The target is a PqqD family protein from Rhodospirillales, possibly one domain of it: MPLKQSYTRRQGITEREIDDVIFLVNPDTDALYHLNPVGAALWRLLKDRTNGKEAADLICKAFPDADPTTVKTDIVKLMAEFFDHQLITIAEE

The starting binder is a nanobody, numbered sequentially along its chain: QVQLQESGGGLVQPGGSLRLSCAASGSSISTYTMGWYRQPPGKQREWVATIFPSGLIVYADSVKGRFAISRDNAKNTVYLQMNDLKPEDTAVYYCNAEKGLKASWGQGTQVTVSS

A model of the two together, with the target as the first chain:
């Protein structure tokens, strides 16, 4: 997944909160996807188009004790997971 | 598919310490994102800490500096070291394992902080 490729939420994905834990629902499959806090932060950023570099920079600010290189790698992996589950789509540049 | 069992809870005085363990079976945790959540009496479950396969660690603000999450892949176990415990830390603590945005949960262990 290219670091500078922009993505945004796919239309129709809904959020559910069960016991203060956030899940995403894919409307095509009714599948539920669990978001840990980093995943929830990334999902919030994807309300507007973003890429892996921009998202990692912002998440590092939210978790200032975290190693920035590790955050960047993990955010790229998480965006790929979102894309593979059809939760996000490629955005125009 | 992965099964999780928490242990190490109990009654402790304010300012005390406890170490929780989460033993995993059925799968190696080395590729799982592991976390701790807690449910205080009469309240909703809340996030405490997460450790990623990369070694990235994140904490809730309420426990930062007092709690430490760690993993031991050789023992297939995750730990939560809890120091300087306060009455508001009283809760059932749940271990969580996540892979592919799918979560498995343990049964929980009770922590009670009271004088």
């Amino acid at each position: 997944m290219p670091l500078k490729q922009s993505y945004t939420r796919r239309q129709g994905i809904t959020e559910r909160e069960i016991d203060d834990v956030i899940f995403l629902v894919n409307p095509d499959t009714d599948a539920l996807y669990h978001l840990n806090p980093v995943g929830a932060a990334l999902w919030r950023l994807l309300k507007d188009r973003t890429n892996g570099k921009e998202a990692a920079d912002l998440i590092c600010k939210a978790f200032p004790d975290a190693d920035p290189t590790t955050v960047k790698t993990d955010i790229v992996k998480l965006m790929a997971e979102f894309f593979d589950h059809q939760l996000i789509t490629i955005a125009e540049e | 598919q992965v099964q999780l069992q928490e242990s190490g809870g109990g009654l402790v005085q304010p300012g005390g310490s406890l170490r929780l363990s989460c033993a995993a079976s059925g799968s190696s945790i080395s590729t799982y994102t592991m976390g701790w959540y807690r449910q205080p009496p009469g309240k909703q479950r809340e996030w405490v800490a997460t450790i990623f396969p990369s070694g990235l660690i994140v904490y809730a603000d309420s426990v930062k500096g007092r709690f430490a999450i760690s993993r031991d892949n050789a023992k297939n176990t995750v730990y939560l070291q809890m120091n300087d415990l306060k009455p508001e830390d009283t809760a059932v603590y749940y271990c969580n394992a996540e892979k592919g945005l799918k979560a498995s949960w343990g049964q929980g262990t009770q922590v009670t902080v009271s004088s």

The site combines target strands around Y33 and H34, helices bearing V38, D74 and H85, and nearby loops. The binder's CDR3 lies against H34, its CDR2 faces the V38 and D74 side, and its framework meets D19, V21 and P37. All structures and outcomes here are predictions, untested by experiment. Each step edits the template, meaning the best design so far.

Per the model, L56H probably lowers affinity sharply. In CDR2, the binder's L56 rests on target A66 and V71, while the histidine variant has no reliable placement. A rigid, polar ring may fit poorly there.

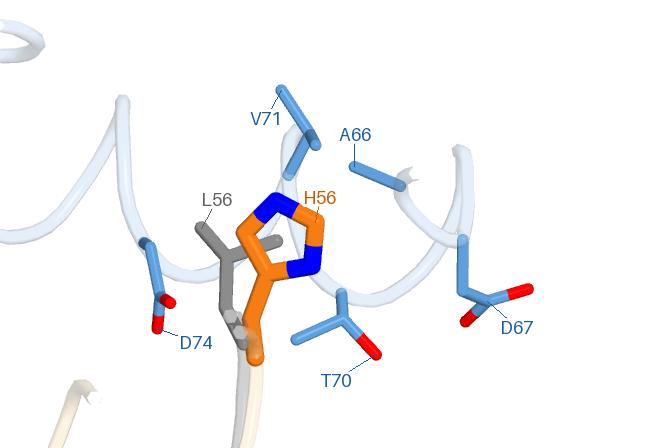
L56H overlaid on the template's pose near target A66, V71 and D74, with the old side chain gray, the new one orange and target residues blue. Each close-up shows one of several predicted models, with close polar atoms joined by dashes; some don't hold up in repeat predictions, and the text doesn't count them.

The predicted effect of T33V, in CDR1, is much weaker engagement. Threonine only grazes target N36, yet the similarly shaped valine leaves the binding mode uncertain. The hydroxyl may matter, but the contacts do not show why.

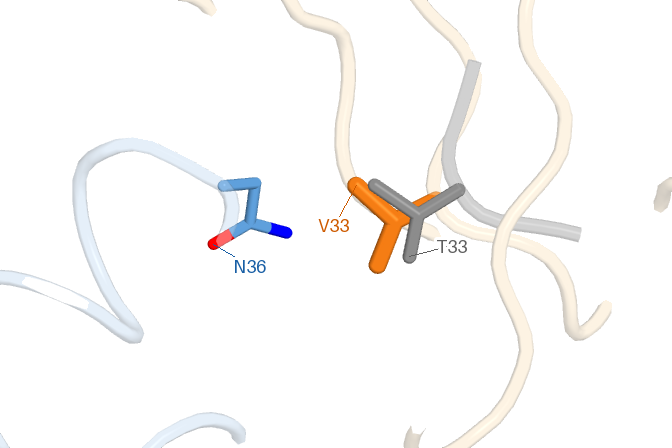
T33V beside target N36.

With L56T, the complex is expected to form more readily, and this becomes the template. Leucine's packing on target A66 and V71 gives way to hydrogen bonds with T70 and D74, suggesting that a short hydroxyl side chain suits this polar helix face. Nearby, binder F52 trades target N36 for D74 and binder S54 gains T70, while binder L101 reaches target E81.

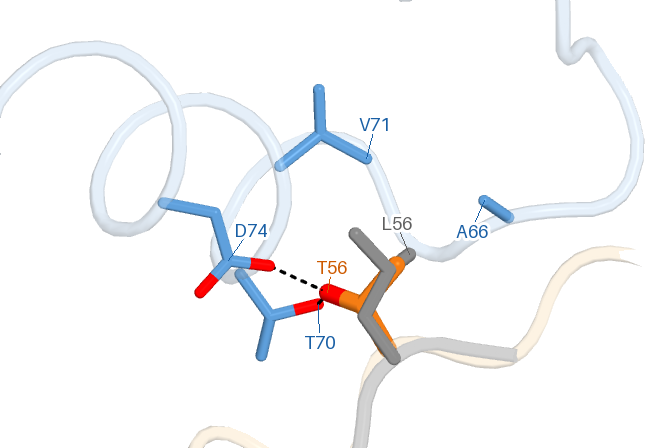
L56T with target A66, T70, V71 and D74.

The computed verdict on I57Y is a large loss. Both residues merely brush target A66 from CDR2, and binder K102 loses its packing on target Y33. That distant change hardly explains so steep a drop.

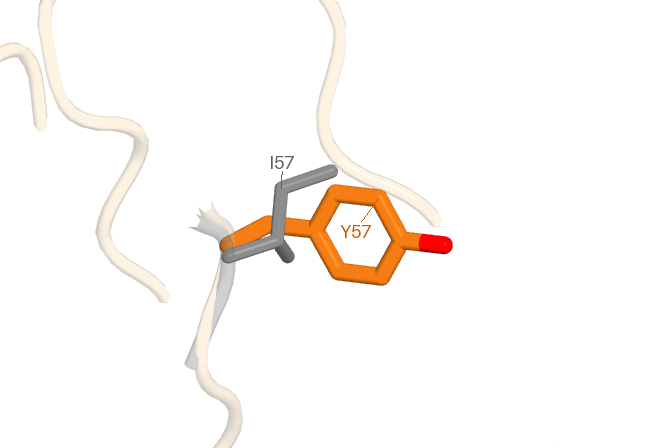
I57Y, with no target residue close enough to draw.

T33V+L101M likely makes a far looser binder, with no dependable pose. In CDR3, L101 packs against target Y33, E81, F82 and H85 and pairs backbones with H34. Since T33V was already damaging alone, methionine cannot be judged from this step.

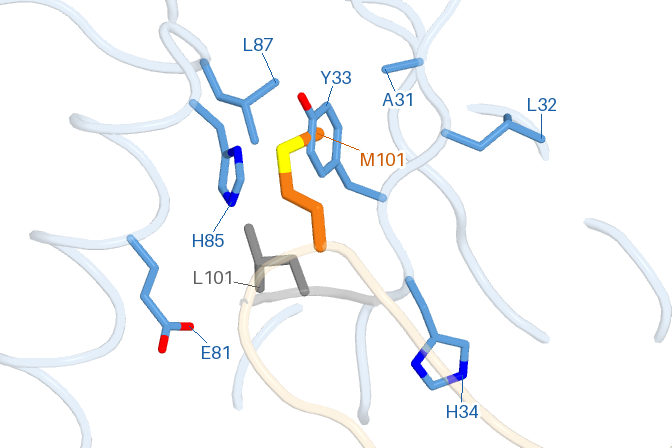
L101M overlaid on the template's pose near target Y33, H34, E81 and H85.

According to the model, L101Q+A103N probably cuts affinity heavily, and the complex is left unresolved. Both CDR3 edits put polar amides where nonpolar side chains pack: L101 among the target's aromatic rings and A103 on H34. Either could be responsible.

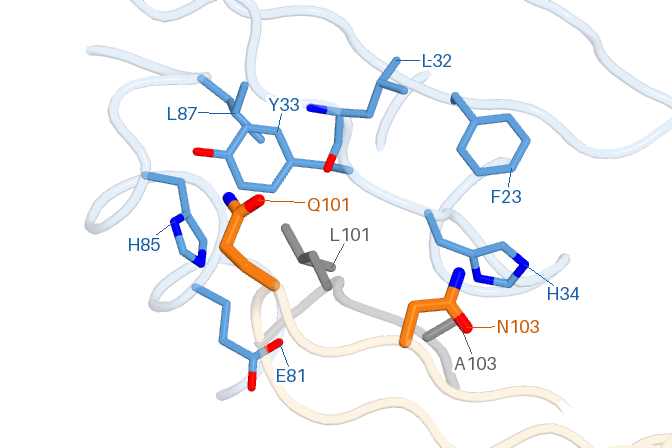
L101Q+A103N overlaid on the template's pose near target Y33, H34 and H85.

F52Y greatly reduces predicted engagement. The CDR2 phenylalanine lies against target V38 and D74, and adding just a hydroxyl leaves no convincing pose. There may be no room for it, or burying it may cost too much.

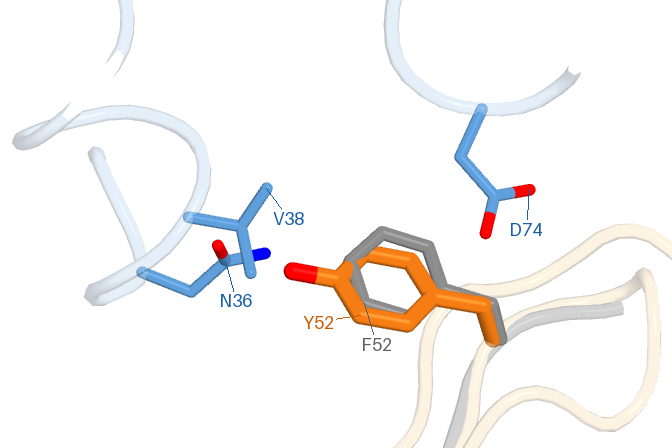
F52Y overlaid on the template's pose beside target N36, V38 and D74.

After F52S, the modelled complex forms far less readily and its arrangement is unclear. Serine is probably too small to cover target V38 as the ring does. Together with tyrosine, it suggests that this spot wants a closely fitting, nonpolar side chain.

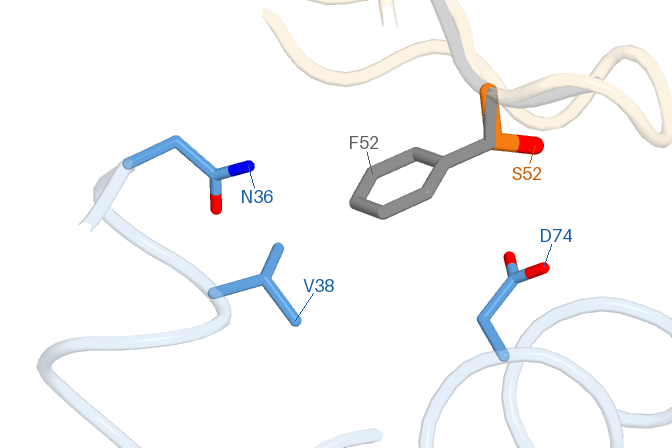
F52S overlaid on the template's pose beside target N36, V38 and D74.

L101I comes out as a major predicted loss, with no trustworthy placement. Isoleucine is as large and greasy as leucine but branches next to the backbone. That shape may disturb the fit among target Y33, F82 and H85, or the backbone pairing with H34.

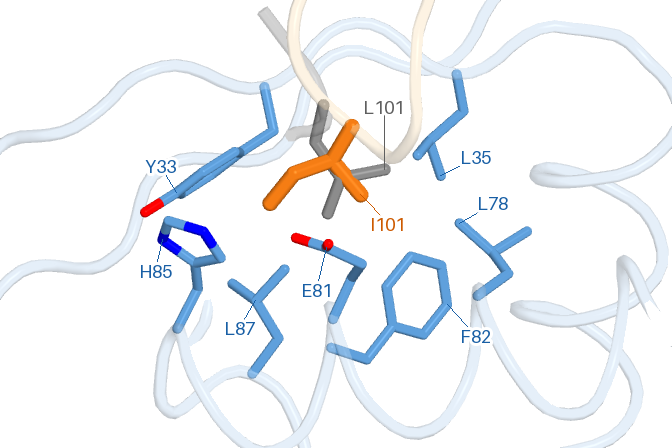
L101I among target Y33, L35, F82 and H85.

T56I+I57V is expected to bind much more loosely, and the model cannot settle on a pose. Isoleucine lacks the hydroxyl that bonds to target T70 and D74, a plausible cause. The shortening of I57, which scarcely meets the target, may also contribute.

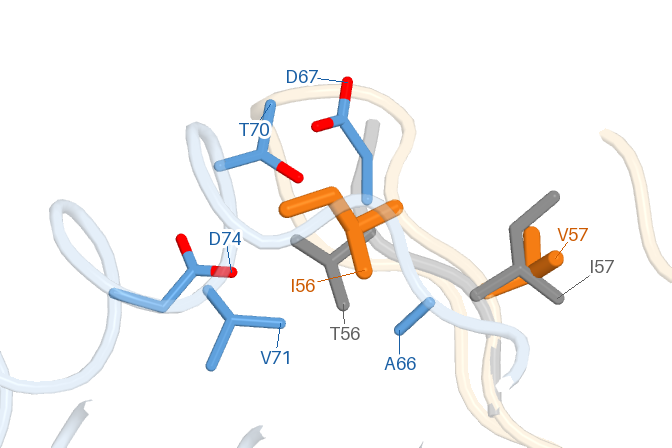
T56I+I57V overlaid on the template's pose near target A66, T70 and D74.

Per the model, G100S+A103F probably boosts affinity, and the pair joins the template. Where A103 touches only target H34, F103 spreads over V21, H34, L35 and N36 and makes a backbone hydrogen bond to H34. S100 loses glycine's backbone bond to target H85 and only skims the surface. Elsewhere, binder W47 gains a backbone hydrogen bond with target D20, and binder L101 loses target E81. The ring's broader packing is a plausible source of the gain, but neither edit is tried alone.

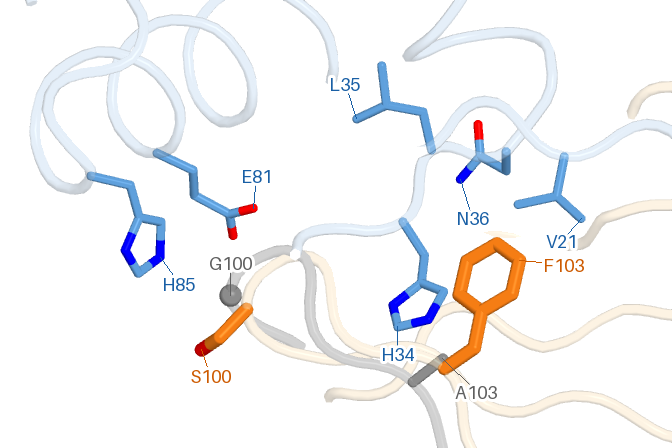
G100S+A103F with target V21, H34, L35, N36, E81 and H85.

Computed engagement falls steeply with E98L+L101R, and no clear pose emerges. Leucine cannot make the side-chain hydrogen bond from CDR3's E98 to target N36, and arginine brings a long, charged group to L101's aromatic niche. Their effects cannot be separated.

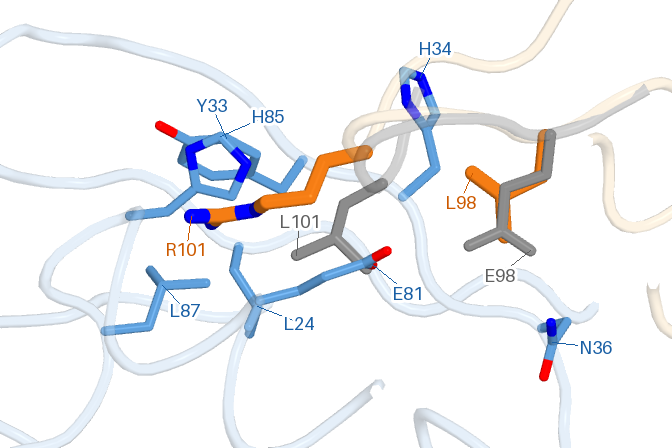
E98L+L101R overlaid on the template's pose near target Y33, H34, N36 and H85.

With S54T+L101Y, the complex is predicted to form much less readily, in no well-defined orientation. In CDR2, S54 sits against target T70 and hydrogen bonds to D74. Threonine keeps the hydroxyl but adds a methyl, while tyrosine is much bulkier than L101, so either site could be crowded.

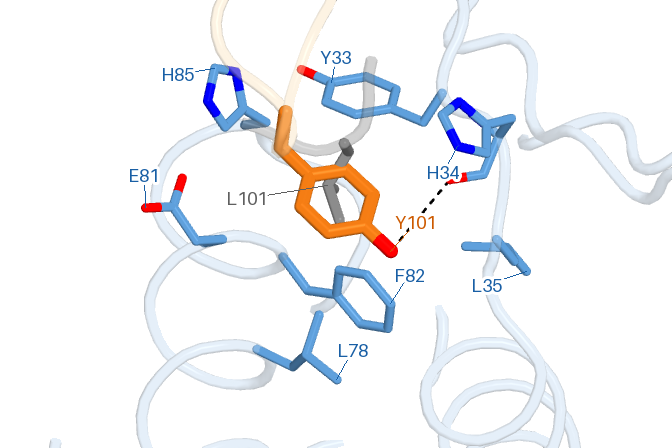
L101Y among target Y33, L35, F82 and H85.

The model's verdict on V58P is a loss. Valine in CDR2 contacts target V38 and F63, whereas proline keeps only F63, and binder E98 loses its bond to target N36. Proline probably covers this hydrophobic patch less well and may strain the binder's backbone.

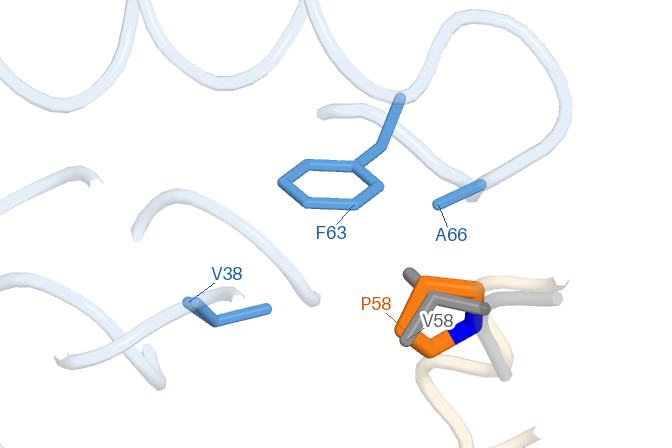
V58P with target V38, F63 and A66.

T33H+T56L likely yields a looser binder. Like threonine, H33 only grazes target N36, while L56 returns to target A66 and V71 and gives up the hydrogen bonds to T70 and D74. Binder S54 also loses target T70, and binder E98 its bond to N36. This agrees with the earlier preference for T56, though histidine may share the blame.

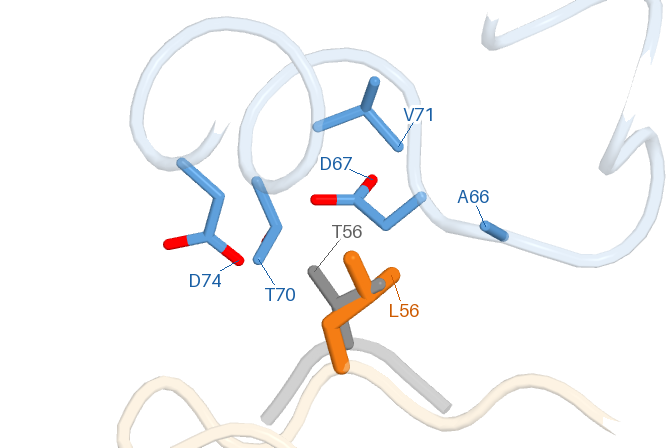
T56L with target A66, T70, V71 and D74.

I57V+L101D probably lowers affinity severely, per the model, which finds no credible pose. Aspartate puts a negative charge where leucine packs on target Y33, F82 and H85, with acidic E81 nearby. That looks unfavorable, but the peripheral I57V is never tried alone and cannot be cleared.

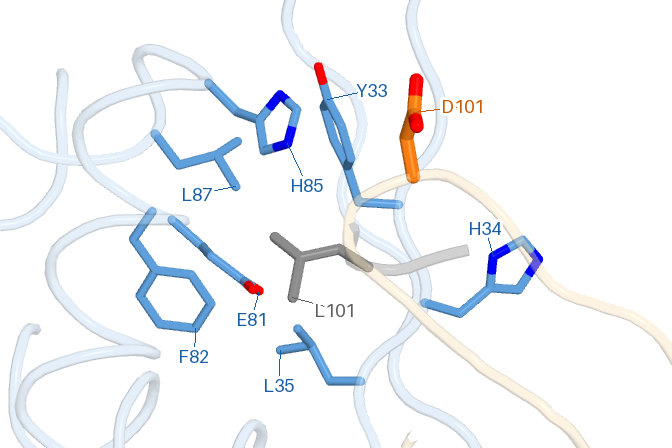
L101D overlaid on the template's pose near target Y33, E81, F82 and H85.

The best design carries L56T+G100S+A103F and is predicted to be far better than the start: QVQLQESGGGLVQPGGSLRLSCAASGSSISTYTMGWYRQPPGKQREWVATIFPSGTIVYADSVKGRFAISRDNAKNTVYLQMNDLKPEDTAVYYCNAEKSLKFSWGQGTQVTVSS

Its modelled interface is confident and also includes a salt bridge from framework K64 to target D65.

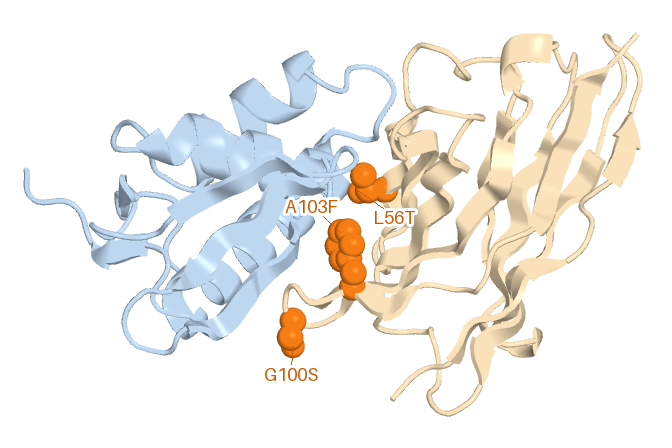
The final complex, target pale blue and binder pale orange, with side chains that differ from the start as orange spheres.

For this target, the predictions favor a CDR3 that pairs backbones with target H34 and sets leucine at binder position 101 against target Y33, F82 and H85. They also favor F103 across target V21 and H34 to N36, at least alongside S100, and the best design keeps E98 bonded to target N36. In CDR2, they favor nonpolar F52 and V58 over target V38, with small hydroxyl side chains at 54 and 56 facing target T70 and D74. Framework Y37, Q44, R45 and W47 hold the target's D19 to V21 edge and P37, though none is varied here.

The predictions argue against polar replacements for binder F52, histidine or leucine in place of T56, proline at 58, and even the mild swap of L101 for isoleucine. Lightly contacting positions deserve care too, since T33V and I57Y each carry a large predicted cost.